# Mutating a minibinder against an ECF sigma factor

The target is an RNA polymerase sigma-70 factor of the ECF subfamily from Virgisporangium, possibly a single domain of it.

Target sequence: MTVHGVRPPIRQGVTSVHRERAFGVELCRRHAEALALVASVILANNDAADEVVSDTIAAACRFVDRPDPREVTHAQLARSVYHRCVGRLASRERFLWAWPERDADDCPSFGMSALTTLPISHRAAVALVLFGDHDLAQTATTLSLPLTVVTGHLRDALVKIHAQL

Starting binder sequence: MMSEQEEETEDRLGDRLIELYDVLKEQIDLKDFTSEDNYEIAEELWEDLEIILERYRERREKRR

Computed backbone of the complex, before any changes:
């Protein structure tokens, strides 16, 4: 019985497709809810957030020779979510037509609506730390900011959360 | 009265803030920082979290 340790070298077929689908389902089960919170805090738009999460998980599935959900970390996926969010926001800014404030019915939740008044980098820092399984050093690396700046961003965000309490 | 979804979101936020509090305390206790400025700012952030967590705890108790 040769099984799990044997890499199928050139075979493409139904078994490979089933493994990719099962892998994607497991990534969604493990990560999707928290990643959606990351994207929602950054984008302030739940529909856009759901699209980013879906795209992130789909991309993670496309590059796998040996799919093992345990080798994909939440922090890796959250970093990918952040970069996709920045890409979307950069496209919006380039056209200068502001996306309207059509997120009012996406609803402020406790503590989260106050964060939408902060710059993107502040929102990203708090989102990655709270929902992206990033520590302070990882956050600084992902945002390409000094650690002291990241910590200050977190303090600013916590002030907003506290004021809403 | 809050909806069930709003209560679940608040609980998740509170749980994440507790985790951040614990991580920062561990880093402070181990002095795992590259500079004194980073250490001082981490302590200030940890103290801010303590205040916020007290408010979170009070809100959680009111829902019972």
């Amino acid at each position: 019985m040769t099984v799990h340790g044997v890499r199928p070298p050139i075979r493409q077929g139904v078994t490979s497709v089933h493994r990719e689908r099962a892998f994607g389902v497991e990534l969604c089960r493990r990560h999707a809810e928290a990643l959606a919170l990351v994207a929602s805090v950054i984008l302030a738009n739940n529909d856009a957030a759901d699209e980013v999460v879906s795209d992130t998980i789909a991309a993670a599935c496309r590059f796998v020779d040996r799919p093992d959900p345990r080798e994909v970390t939440h922090a890796q996926l959250a970093r990918s979510v952040y970069h996709r969010c920045v890409g979307r926001l950069a496209s919006r800014e380039r056209f200068l037509w502001a996306w309207p404030e059509r997120d009012a019915d996406d609803c402020p939740s406790f503590g989260m609506s106050a964060l939408t008044t902060l710059p993107i980098s502040h929102r990203a820092a708090v989102a990655l730390v709270l929902f992206g399984d990033h520590d302070l050093a990882q956050t600084a690396t992902t945002l390409s900011l000094p650690l002291t700046v990241v910590t200050g961003h977190l303090r600013d965000a916590l002030v907003k959360i506290h004021a809403q309490l | 009265m809050m909806s069930e979804q709003e209560e679940e979101t608040e609980d998740r936020l509170g749980d994440r803030l507790i985790e951040l509090y614990d991580v920062l305390k561990e880093q402070i206790d181990l002095k795992d920082f590259t500079s004194e400025d980073n250490y001082e700012i981490a302590e200030e952030l940890w103290e801010d979290l303590e205040i916020i967590l007290e408010r979170y705890r009070e809100r959680r108790e009111k829902r019972r």

All structures and outcomes here are computed, with binding judged from predicted interfaces rather than measured.

## Trial 1: leucine 49 to valine

Leu49, in the binder's second helix, rests against the target's Leu158. Changing it to valine is predicted to be harmful, so the starting design stays. No reliable binding arrangement emerges, perhaps because valine is too short to reach Leu158.

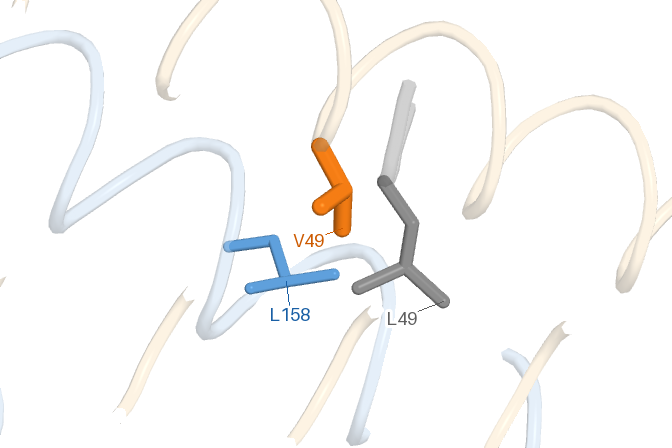
Leucine 49 to valine beside Leu158, with the old side chain gray, the new one orange and target residues blue. Each close-up shows one of several predicted models, with close polar atoms joined by dashes; the description keeps to bonds found in a majority of the models.

## Trial 2: leucine 24 to alanine

The binder's Leu24, in the first helix, has no consistent target contact. Alanine here is predicted to be harmful, and the binder's placement becomes uncertain. Interface contacts do not explain this, though leucine may help hold the binder's helices together.

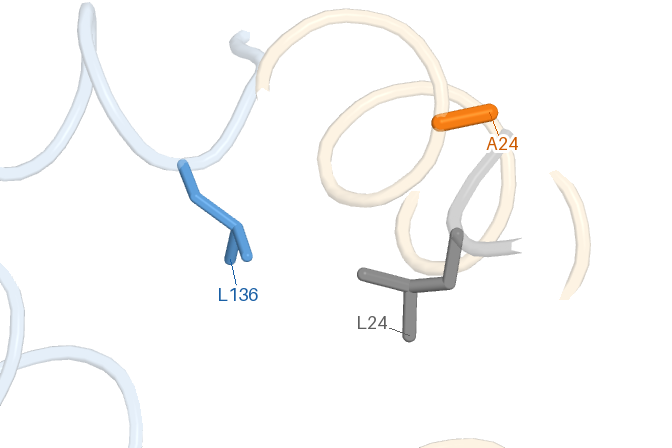
Leucine 24 to alanine, overlaid on the earlier pose, near the target's Leu136.

## Trial 3: leucine 49 to alanine

Alanine replaces the binder leucine that meets the target's Leu158. The predicted effect is harmful, with no dependable complex. Like valine, alanine probably leaves a gap between hydrophobic surfaces.

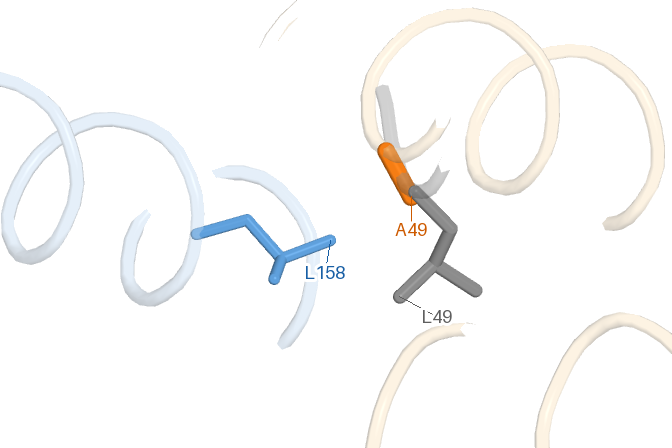
Leucine 49 to alanine beside the target's Leu158.

## Trial 4: leucine 45 to glutamate

Leu45, on the binder's second helix, lies against the target's Leu154. Glutamate is predicted to be harmful and leaves the docking unresolved. Burying a carboxylate against leucine would cost it favorable interactions with water.

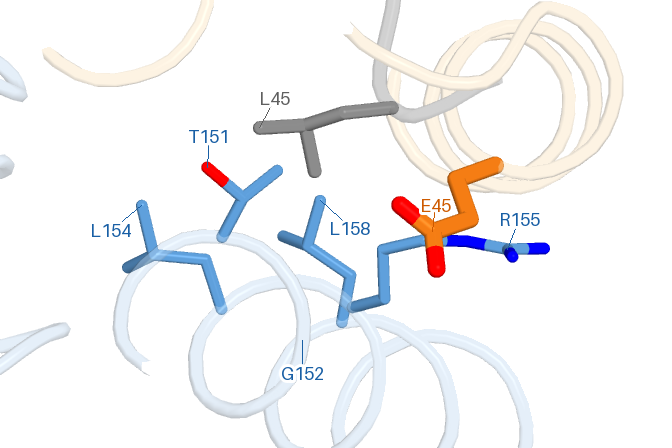
Leucine 45 to glutamate, overlaid on the earlier pose, with the target's Thr151, Leu154, Arg155 and Leu158.

## Trial 5: leucine 49 to phenylalanine

The binder's contact with the target's Leu158 now receives an aromatic ring. This mutation is predicted to be harmful, and no convincing complex forms. With both smaller and larger replacements faring worse, the site seems to need leucine's shape as well as its hydrophobicity.

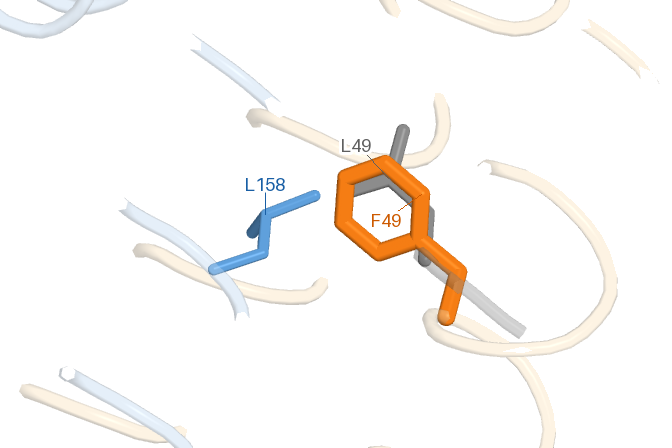
Leucine 49 to phenylalanine beside the target's Leu158.

## Trial 6: leucine 20 to valine

From the first helix, the binder's Leu20 touches the target's Val129. The prediction for valine is harmful, with no settled placement. Valine has less reach and favors helices less, and either could matter.

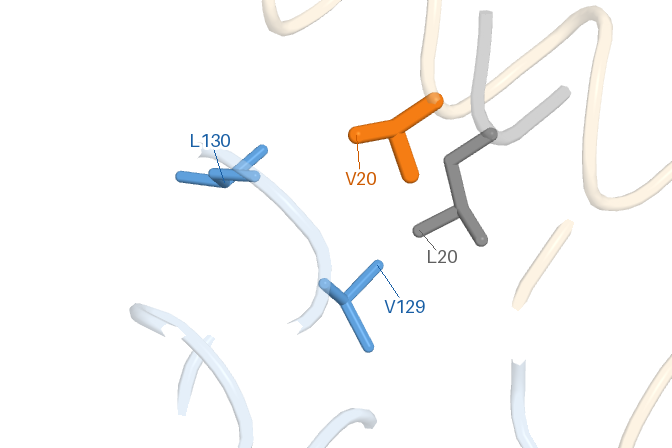
Leucine 20 to valine near the target's Val129 and Leu130.

## Trial 7: glutamate 10 to leucine

Glu10, early in the binder's first helix, only grazes the target's Phe110. Leucine is predicted to be harmful, so the starting design still leads. The complex becomes uncertain, which so faint a contact does not explain.

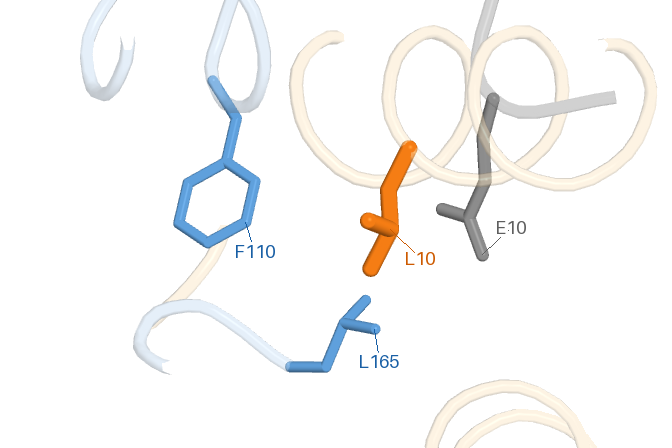
Glutamate 10 to leucine near the target's Phe110 and Leu165.

## Trial 8: arginine 16 to lysine

Arg16, in the binder's first helix, lies across the target's Leu130 and Phe131. Lysine is predicted to be helpful, and this variant becomes the best design so far. It keeps those contacts, while the binder's Tyr56 gains one with the target's Leu165. The slimmer side chain may let the helices settle better while preserving the positive charge.

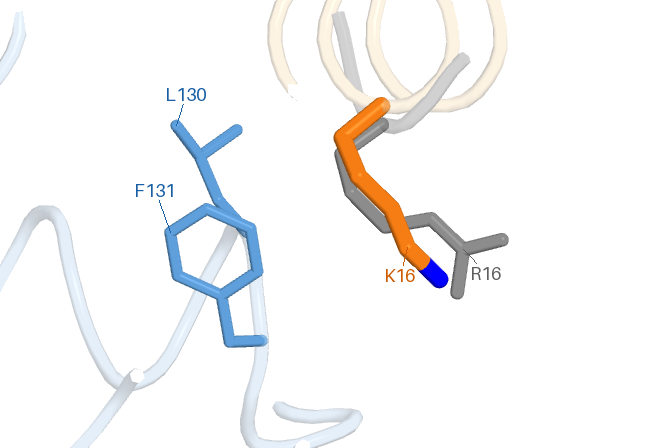
Arginine 16 to lysine against the target's Leu130 and Phe131.

## Trial 9: asparagine 38 to tyrosine

Near the start of the second helix, the binder's Asn38 meets the target's Leu147. Compared with the Lys16 design, tyrosine is predicted to be very harmful. No trustworthy arrangement results, so whether the ring fits poorly in this particular design is unclear.

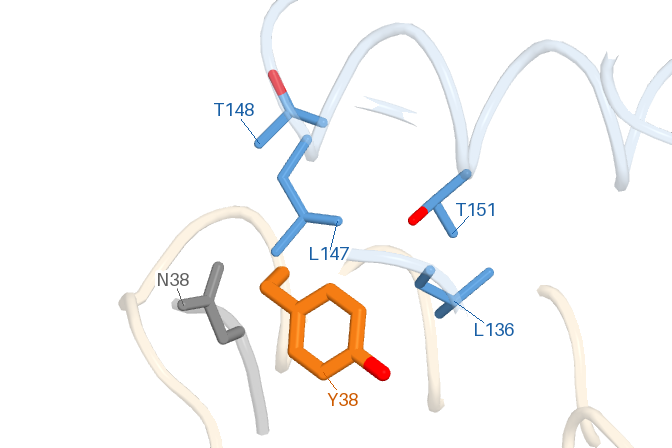
Asparagine 38 to tyrosine near the target's Leu136, Leu147, Thr148 and Thr151.

## Trial 10: aspartate 11 to glutamate

The binder's Asp11, in the first helix, makes no lasting contact with the target. Lengthening it to glutamate is predicted to be strongly harmful. The binder loses its defined placement, and the contacts offer no reason.

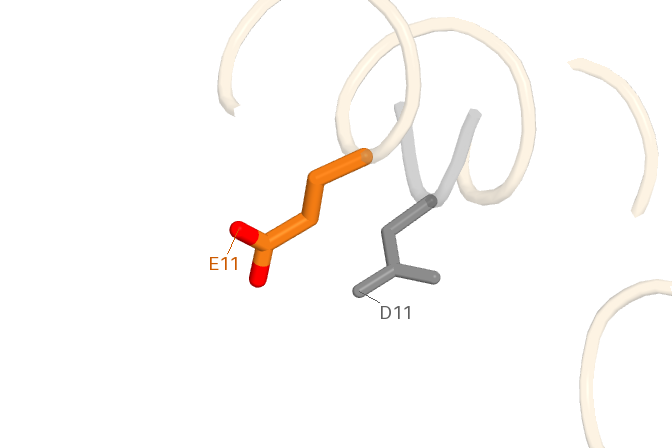
Aspartate 11 to glutamate, with no target residue close enough to draw.

## Trial 11: glutamate 44 to leucine

Glu44, in the binder's second helix, forms a salt bridge with the target's Arg155. The prediction for leucine is severely harmful, with no reliable complex. Leucine cannot pair with a charge, which suggests that the bridge helps position the helix.

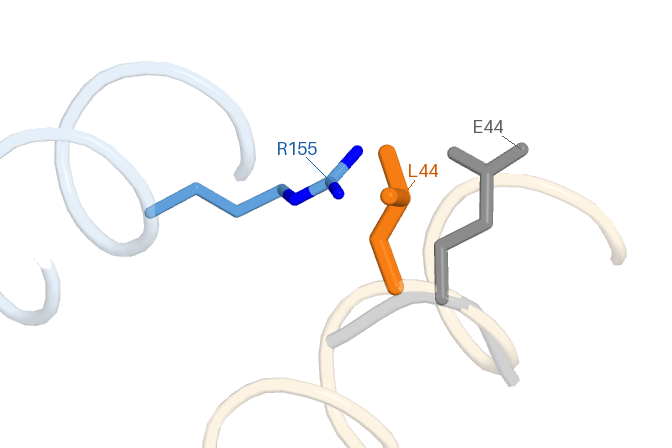
Glutamate 44 to leucine, overlaid on the earlier pose, beside the target's Arg155.

## Trial 12: glutamate 44 to leucine and tyrosine 56 to leucine

These binder mutations replace both the glutamate paired with the target's Arg155 and the tyrosine touching its Leu165. Together they are predicted to be very harmful, and the Lys16 design stays ahead. Docking is again unresolved. Losing Glu44 could account for that alone, so little is learned about position 56.

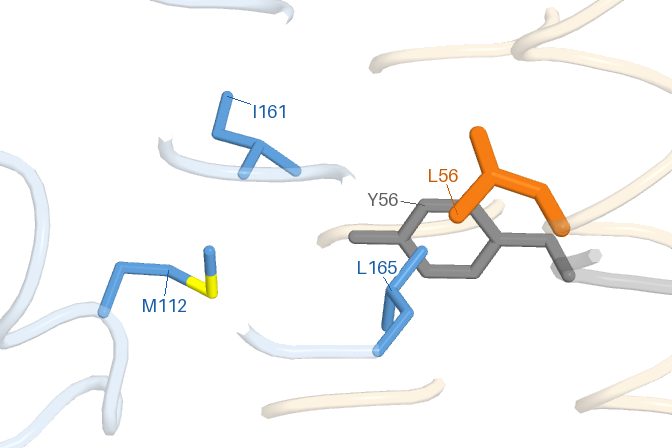
Tyrosine 56 to leucine, overlaid on the earlier pose, near the target's Met112, Ile161 and Leu165.

## Trial 13: tyrosine 56 to leucine

Here only Tyr56 changes, late in the binder's second helix beside the target's Leu165. The mutation is predicted to be helpful and is carried forward with Lys16. Leucine still touches Leu165, although the binder's Leu13 loses contact with the target's Ile161. A compact aliphatic group may suit this hydrophobic spot better than a bulky phenol.

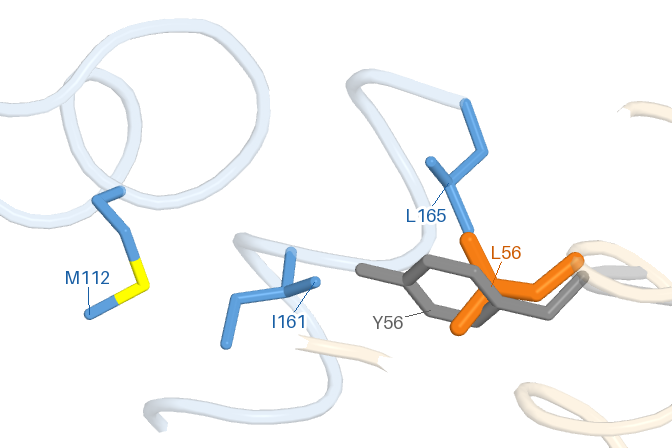
Tyrosine 56 to leucine near the target's Met112, Ile161 and Leu165.

## Trial 14: threonine 9 to alanine and alanine 42 to leucine

The binder's Thr9, in the first helix, touches the target's Ser109, while Ala42, in the second, has no regular partner. The pair of mutations is predicted to be helpful, and both join the best design so far.

Ala9 brushes the target's Ser109 and Phe110, and Leu42 just reaches its Leu136. The binder's Arg12 loses its salt bridge and packing with the target's Glu33, and Leu13 loses contact with the target's Met112. These changes do not explain the gain. Alanine may stabilize the helix or leucine add hydrophobic cover, but neither mutation is tested alone.

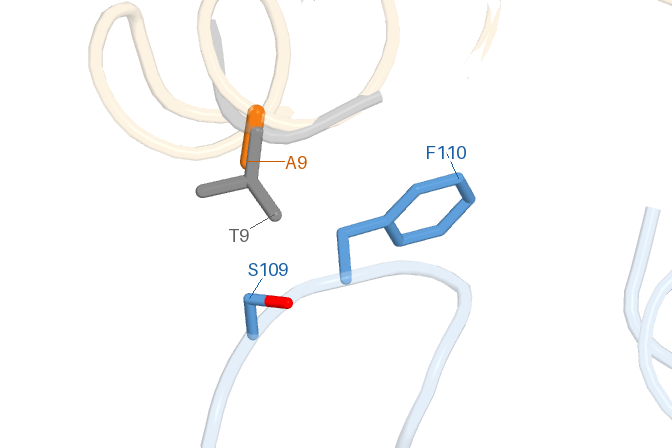
Threonine 9 to alanine near the target's Ser109 and Phe110.

## Trial 15: isoleucine 52 to valine

Ile52, in the binder's second helix, sits against the target's Leu158 and His162. Trimming it to valine is predicted to be helpful, giving a new best design so far. Valine keeps both partners, and the binder's Ile51 regains a contact with His162 seen in the starting design. The smaller side chain may let the helix sit closer.

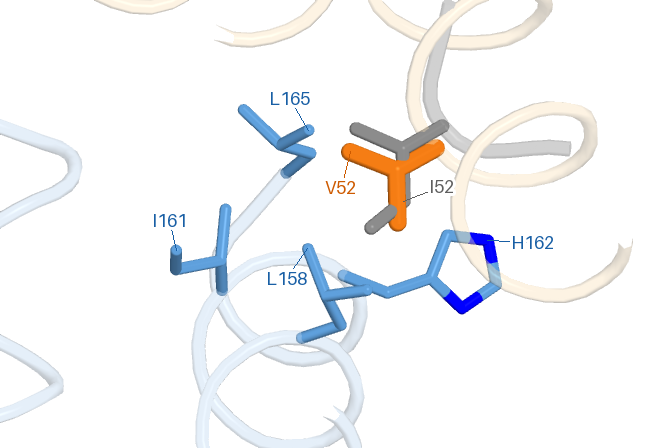
Isoleucine 52 to valine among the target's Leu158, Ile161, His162 and Leu165.

## Trial 16: lysine 16 to glutamate

This mutation reverses the charge of the binder residue lying on the target's Leu130 and Phe131. It is predicted to be highly harmful and is dropped. Glutamate touches the same residues, so the contacts alone give no explanation. The site may prefer a positive charge or lysine's longer hydrocarbon stem.

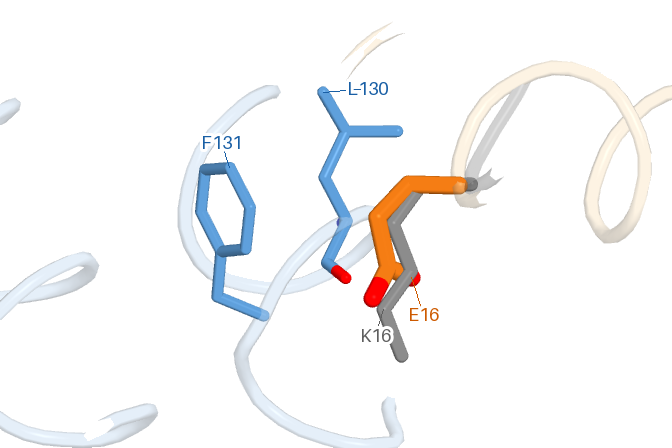
Lysine 16 to glutamate against the target's Leu130 and Phe131.

## Trial 17: leucine 45 to phenylalanine

The binder's Leu45 now nestles among the target's Thr151, Leu154 and Arg155. Phenylalanine is predicted to be harmful, so leucine stays. The ring keeps these partners and also reaches the target's Leu158, but the binder's Ile51 parts from His162 on the target. Extra bulk may prop the helix away. Together with the glutamate result, this suggests a site for a medium-sized hydrophobic residue.

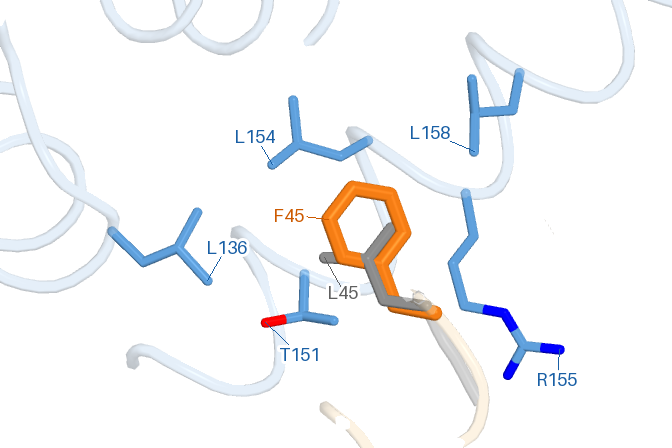
Leucine 45 to phenylalanine among the target's Leu136, Thr151, Leu154, Arg155 and Leu158.

## Trial 18: asparagine 38 to tyrosine

In the best design so far, the binder's Asn38 only skims the target's Leu147. This time tyrosine is predicted to be harmless, but it brings no clear gain and is not kept. The ring makes fuller contact with Leu147. The contrast with trial 9 suggests that its effect depends on the rest of the binder.

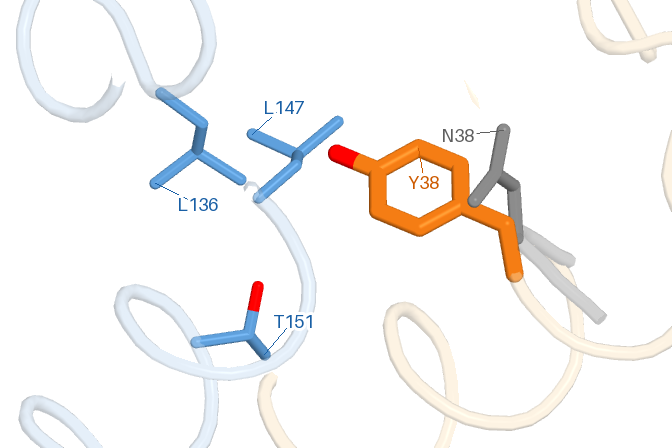
Asparagine 38 to tyrosine near the target's Leu136, Leu147 and Thr151.

## The final design

The best design overall comes from trial 15 and carries Ala9, Lys16, Leu42, Val52 and Leu56. It is predicted to bind far better than the starting design, with a confidently modelled interface.

Final binder sequence: MMSEQEEEAEDRLGDKLIELYDVLKEQIDLKDFTSEDNYEILEELWEDLEIVLERLRERREKRR

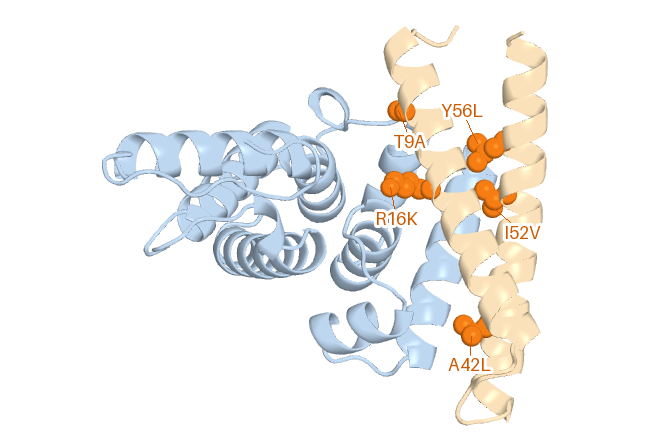
The final complex, with the target pale blue, the binder pale orange and side chains that differ from the start as orange spheres.

## What this target wants from a binder

The predictions favor closely fitted aliphatic side chains along the binder's second helix: Leu45 against the target's Thr151, Leu154 and Arg155, Leu49 against Leu158, Val52 against Leu158 and His162, and Leu56 against Leu165. They also favor an acidic Glu44 facing the target's Arg155. The binder's Asp48 shares that arginine, and its Ile41, Ile51, Arg55 and Arg59 extend the interface, though these are untested.

On the first helix, the predictions favor Lys16 over the target's Leu130 and Phe131, and Leu20 against its Val129. The binder's untested Leu13 and Leu17 add hydrophobic contacts. Ala9 and Leu42 are supported only as a pair.

The changes to avoid, by these predictions, are phenylalanine at binder positions 45 or 49, smaller residues at 20 or 49, glutamate at 16 or 45, and loss of the charge at 44. Glu10, Asp11 and Leu24 also appear worth keeping despite little or no target contact.